# Reading substitutions in a minibinder for a DUF4252 protein

The target is a bacterial DUF4252 domain-containing protein.

Target sequence: MKKYLFGIMVFLVSTMLVQAAESADELAKKTAGDFLDAFKSNKIEAAMKIASTPFYIKNRDLIKDKAELEKHFTEEFKKNAGKVNNLTHSVKEIHSFENIKEKINEDKEKINEVLKDGDRVVLLEVKIGDKEMTVAIAVALRQGKASVVGVSKVSEK

Starting minibinder: SMTLDEFKAALRPYFSDEEYKEVVRKIQHILDASGDAVDDVAPDRFGMLQLVEDLDLPDADREKVQDLVEEFAASERAEREAKAAARQQ

Predicted starting complex, target first:
């Protein structure tokens, strides 16, 4: 009886460690998708619950104040309201930050302020009508919690 | 399949002499940080696509340059996969 309980406990711990690693990747992908869904639906409150400061936007100073970030999202979501209702997205790639940080050509110092090794950059194919683009969403992982800390367009067709 | 030299040559028509030198330098910098593993191709592709998005190209030219990046990345992946397969024999 004790051998079976010990064997079950070792198996459960091993399964939990594998699921935790897979869960980190899956949490990052879900978080990135939820952020785009908030943008699609003009849901500022949802976006603010997902996002964290400092927040990176390409070729801009980091947004370090939460009220400033909310103002930025409000302006961007309003500008696109009604224009992105048919937005679809799918995850194409996920990268750990340590694997891509030397590939970043611009804003390296700013990006290093919002991401640490172990964080994720999620690449999503985003379609809005006939437009297709690849968007990178930076996801910070802190003690099993995920937040969006940056967004940039990688390519557009 | 496309070698690095062929990729660089294919990029030439889209840039002035000065622009070409700078684009090639930035691409080489991205690739110099690469290892030889299959998994290193996706980060290289990511860096090159970001570079192209930052360029001030007409939309039609940008699309063609993006296609060249994808073709080169696919060739690199195939080459690294072939090397990995050969090592197991």

Nothing here has been tested experimentally; every structure and outcome is a model's prediction.

## Variant 1: E53Q

How does predicted affinity respond to E53Q in the binder's third helix?

Result: It holds about steady. The substitution removes a negative charge, but the model cannot place the binder reliably with either residue, so there are no contacts to compare. The starting design remains the current lead.

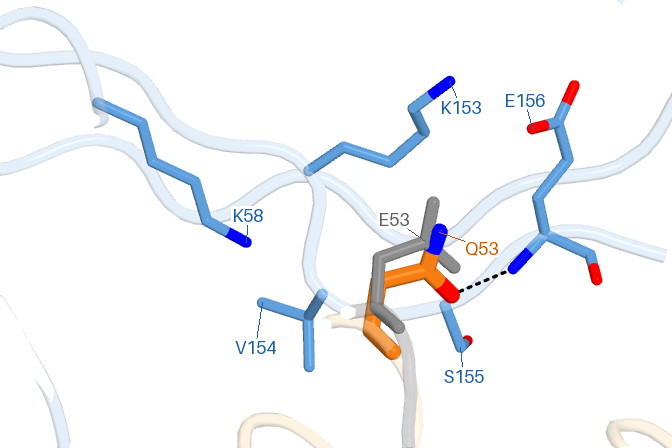
E53Q with target K58 and K153 to E156, showing the old side chain in gray, the new one in orange and target residues in blue. Dashes in these pictures mark polar contacts in a single prediction; the text follows the consensus of the predictions, so the two can differ.

## Variant 2: P43S

Gain, loss or no change from P43S, also in helix 3?

Result: A predicted gain. The binder now settles into a defined pose, with S43 hydrogen-bonding to target K103 and resting against it. Serine offers a hydroxyl and a backbone NH that proline lacks, which may help both the contact and the helix. This variant becomes the current lead.

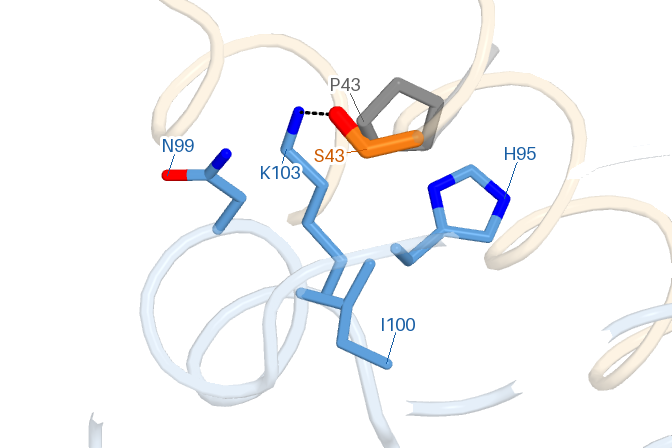
P43S with target H95, N99, I100 and K103.

## Variant 3: E53Q and K83R

Are E53Q and K83R together predicted to impair binding?

Result: No, predicted binding improves. Q53 gives up glutamate's salt bridge to target K153 but still lies against K153 and V154, while binder Q66 gains a hydrogen bond to the backbone of target E156. Position 83, in helix 4, makes no lasting target contact with either residue. Neither substitution has been tried alone alongside S43, so the credit cannot be assigned. Both are carried forward.

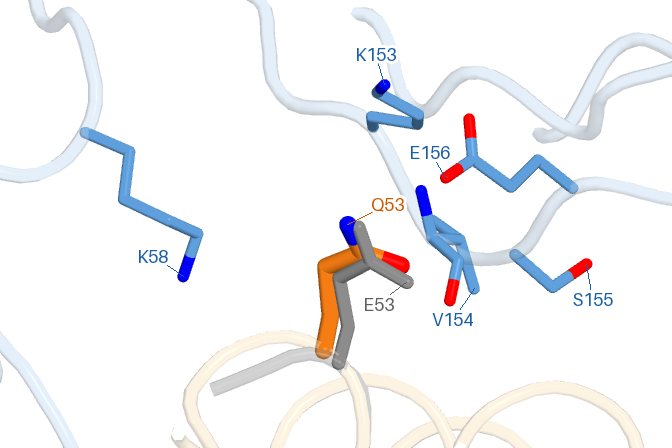
E53Q with target K58 and K153 to E156.

## Variant 4: S43E

Is S43E likely to hurt the interaction?

Result: Yes, it likely does. Glutamate touches target H95, N99, I100 and K103, but serine's hydrogen bond to K103 disappears and no salt bridge replaces it. Binder A33 also loses contact with K103. The longer side chain may disturb the fit around this lysine, so S43 stays.

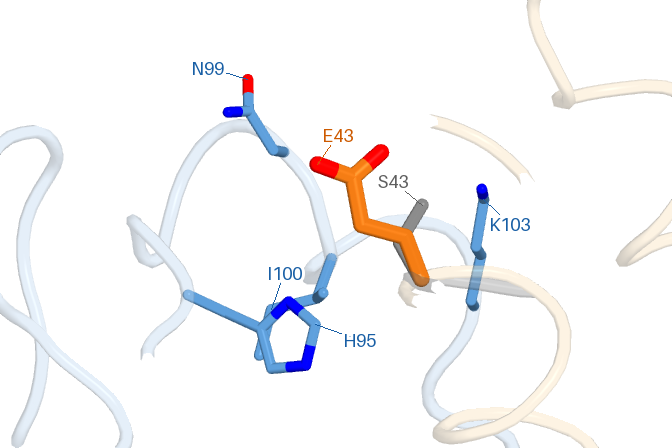
S43E with target H95, N99, I100 and K103.

## Variant 5: E63K

What happens to predicted affinity with E63K in helix 4?

Result: It stays about the same. Glutamate only grazes target K157, and lysine only grazes E156 and K157. Such marginal contact probably explains why reversing the charge matters so little. The current lead is unchanged.

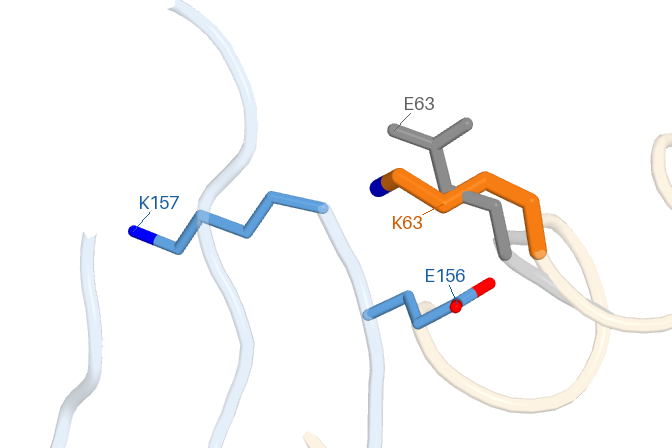
E63K with target E156 and K157.

## Variant 6: K26H

Does K26H in helix 2 bring a gain, a loss or no change?

Result: A predicted loss. Lysine lies against target N105 and forms a salt bridge with E106, both in a loop. Histidine, shorter and mostly neutral, keeps only the N105 contact, suggesting that the charge pair matters. K26 stays.

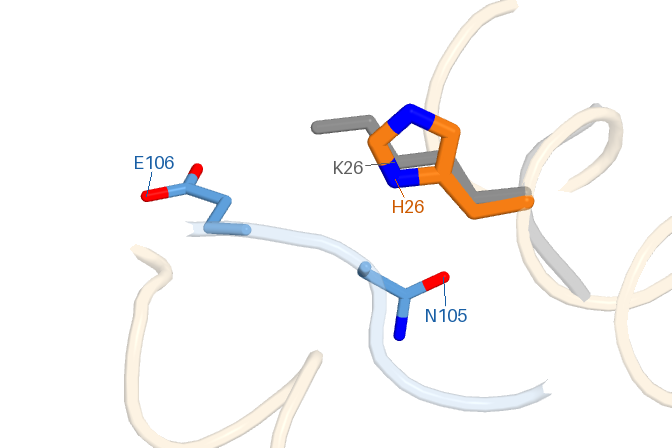
K26H with target N105 and E106.

## Variant 7: Q50R

Does Q50R in helix 3 impair modelled binding?

Result: Yes, modelled binding weakens. Glutamine merely brushes target S152, K153 and V154, whereas arginine hydrogen-bonds to target Y56 and the backbone of E106. Meanwhile, binder Q66 loses its bond to target E156. Accommodating arginine may cost more than its new bonds return, and Q50 is kept.

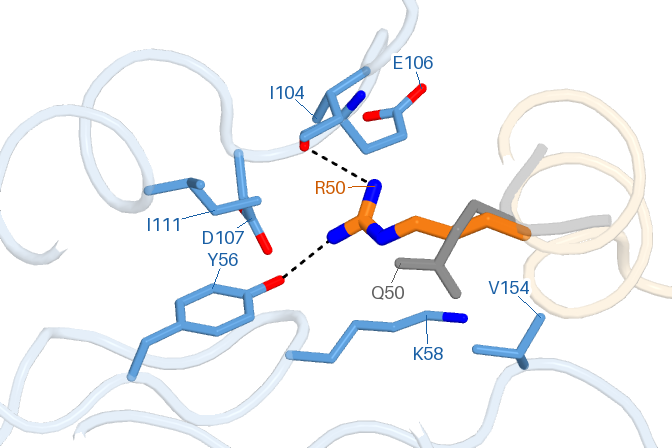
Q50R with target residues including Y56, E106 and V154.

## Variant 8: L49M

Would you expect L49M in helix 3 to hurt the interaction?

Result: Yes, it is predicted to hurt it badly. Both side chains touch target V154, but with methionine, binder F46 loses its packing against V154 and binder K26 its packing against target N105. Leucine's branched shape may help position the helices, though the contacts do not fully explain so large a drop. L49 stays.

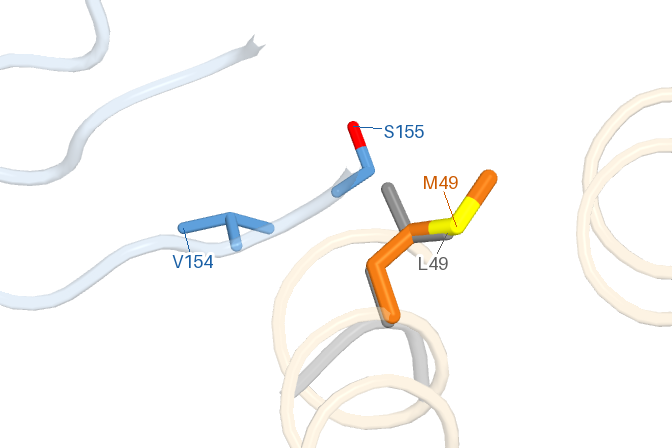
L49M with target V154 and S155.

## Variant 9: K26E

Which way does K26E move predicted affinity?

Result: It falls. Glutamate cannot pair with the like-charged target E106 and hardly reaches N105. Together with K26H, this suggests that the position needs a long, positive side chain. The current lead keeps its lysine.

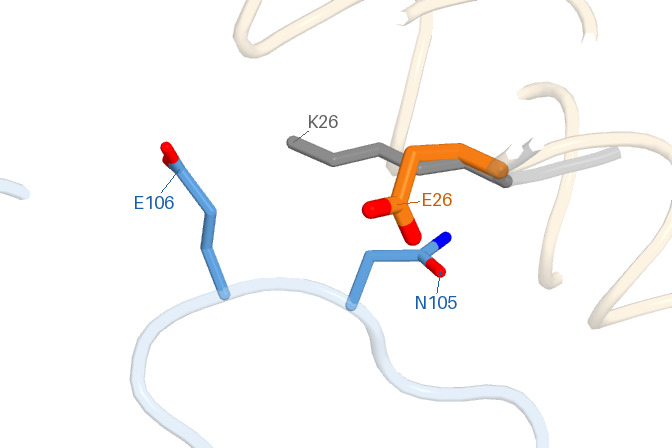
K26E with target N105 and E106.

## Variant 10: S43P

Gain, loss or no change from S43P?

Result: A large predicted loss. Proline rests against target I100 and K103 but cannot make serine's hydrogen bond. Binder I30 picks up contact with target N105, while binder A33 lets go of K103 and binder Q66 loses its bond to E156. Serine has now outperformed both proline and glutamate, plausibly because it is small and bonds to K103, and it is retained.

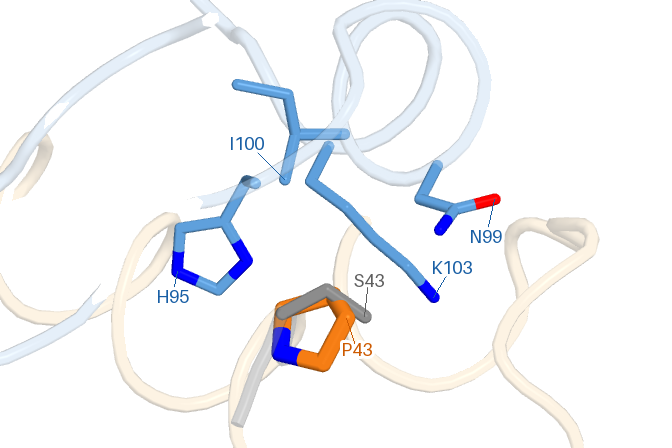
S43P with target H95, N99, I100 and K103.

## Variant 11: I30Y and R45D

Do I30Y in helix 2 and R45D in helix 3 impair predicted binding?

Result: Yes, severely, and the model no longer finds a reliable pose. In the current lead, I30 lies against target K103, and R45 forms a salt bridge with target E93 despite sitting near the positive K92. Aspartate could repel E93, and tyrosine could crowd K103, but their effects cannot be separated. Neither is kept.

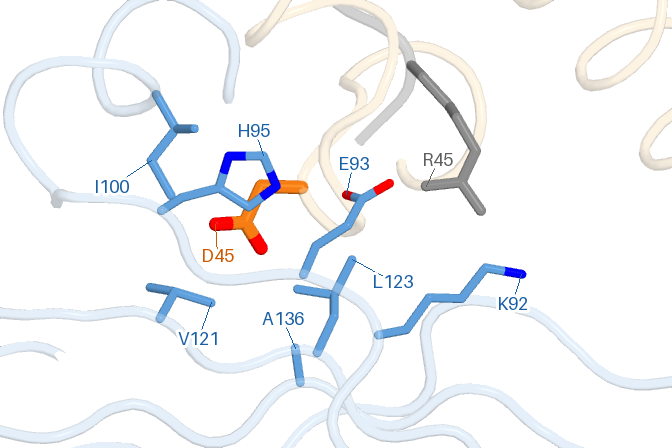
R45D, overlaid on the current lead's pose, with target residues including K92, E93 and H95.

## Variant 12: Q53D

Is Q53D likely to harm the interaction?

Result: Yes, it probably does. Aspartate keeps the contacts with target K153 and V154 and adds salt bridges to K58 and K153, while binder D54 gains a hydrogen bond to target N59. Binder Q66, however, loses its bond to E156. The contacts do not readily explain the decline, though exposed salt bridges often give little net benefit. Q53 stays.

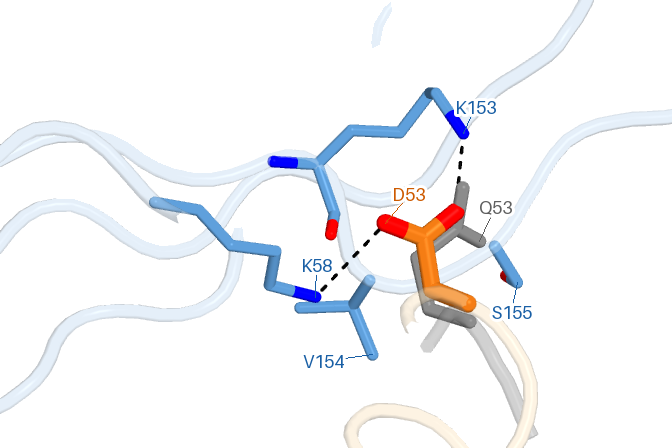
Q53D with target K58, K153, V154 and S155.

## Variant 13: G47F

How does predicted affinity change with G47F in helix 3?

Result: It rises sharply. Glycine scarcely touches target K103, whereas phenylalanine packs against I100, K103 and I104, apparently filling a vacant hydrophobic space. Binder H29 also gains contact with target K103 and N105 and a hydrogen bond to the backbone of I104.

Some packing is lost: binder S43 against K103, F46 against I100 and L49 against V154. The new contacts seem to more than compensate, and this variant becomes the current lead.

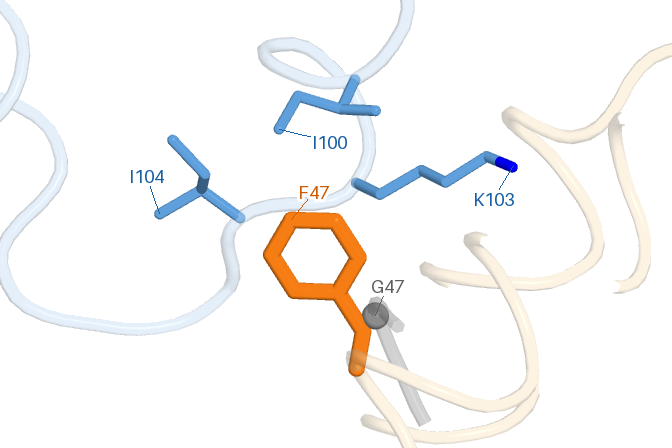
G47F with target I100, K103 and I104.

## Variant 14: H29Y and F47E

Do H29Y in helix 2 and F47E in helix 3 bring a gain, a loss or no change?

Result: A large predicted loss, with no dependable pose. In the current lead, H29 bonds to the backbone of target E102 and I104, which the bulkier tyrosine may be unable to do. F47E swaps the ring covering I100 and I104 for a charge. Either or both could be responsible, and neither is adopted.

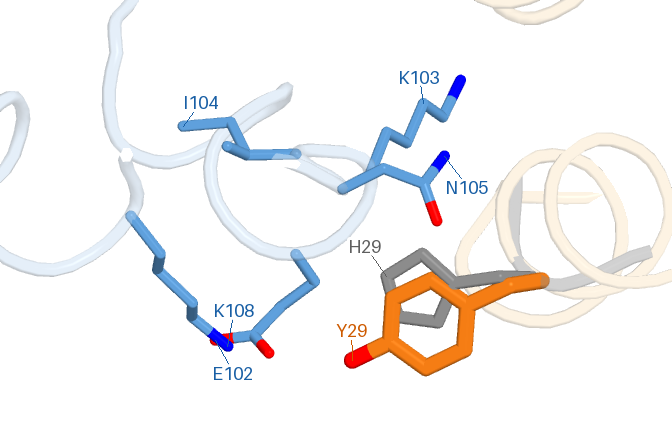
H29Y, overlaid on the current lead's pose, with target E102 to N105 and K108.

## Variant 15: R25W and F46R

Are R25W in helix 2 and F46R in helix 3 predicted to impair binding?

Result: Yes, predicted binding is greatly impaired, and the pose becomes uncertain. R25 only skims target N105, while F46 sits against a hydrophobic patch formed by target V121, L123, A136 and V154. Putting a charge there is the likelier cause, although tryptophan's role is not isolated. Both substitutions are dropped.

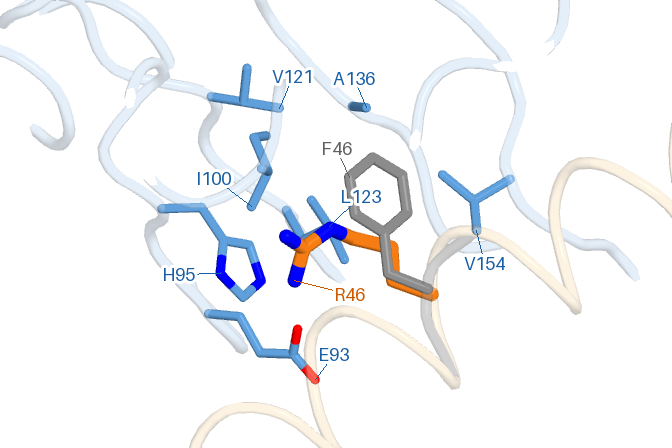
F46R, overlaid on the current lead's pose, with target residues including V121, L123, A136 and V154.

## The final design

The best design is variant 13, carrying P43S, G47F, E53Q and K83R. It is predicted to bind far better than the starting design, and its interface is modelled with confidence.

Final minibinder: SMTLDEFKAALRPYFSDEEYKEVVRKIQHILDASGDAVDDVASDRFFMLQLVQDLDLPDADREKVQDLVEEFAASERAEREARAAARQQ

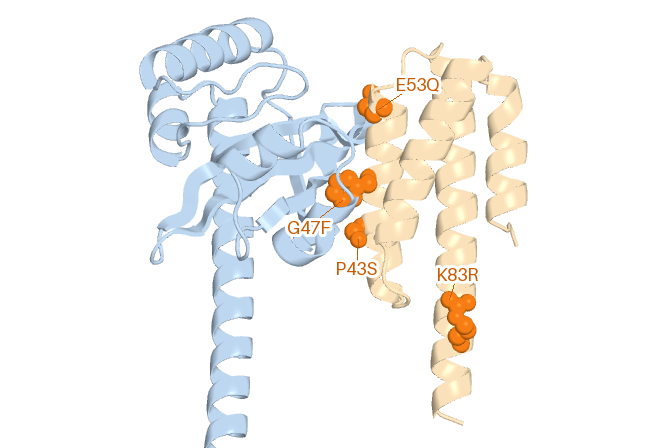
The final complex, with the target in pale blue, the binder in pale orange and the substituted side chains as orange spheres.

## What this target wants from a binder

The predictions favor a hydrophobic center on the binder's third helix. F47 covers target I100, K103 and I104, while F46 meets the strand residues V121, L123, A136 and V154. Nearby, leucine is preferred to methionine at binder position 49.

Around that center, they favor well-placed polar side chains. Target K103 is held by the small S43, a salt bridge from D44 and the backbone of D40, with I30 and A33 alongside. Binder H29 bonds to the backbone of target E102 and I104. The positive K26 and R45 pair with target E106 and E93, and binder D54 pairs with target K58. Neutral glutamines at binder positions 50 and 53 suit the target strand running from S152 to E156.

The predictions disfavor proline or glutamate at binder position 43, histidine or glutamate at 26, arginine at 50 and aspartate at 53. Charges at 46 or 47, or an acid at 45, also look risky, though each was tried only with a second substitution. Extra hydrogen bonds and salt bridges do not guarantee better predicted binding, and the largest gain comes from placing an aromatic ring against the target's nonpolar surface.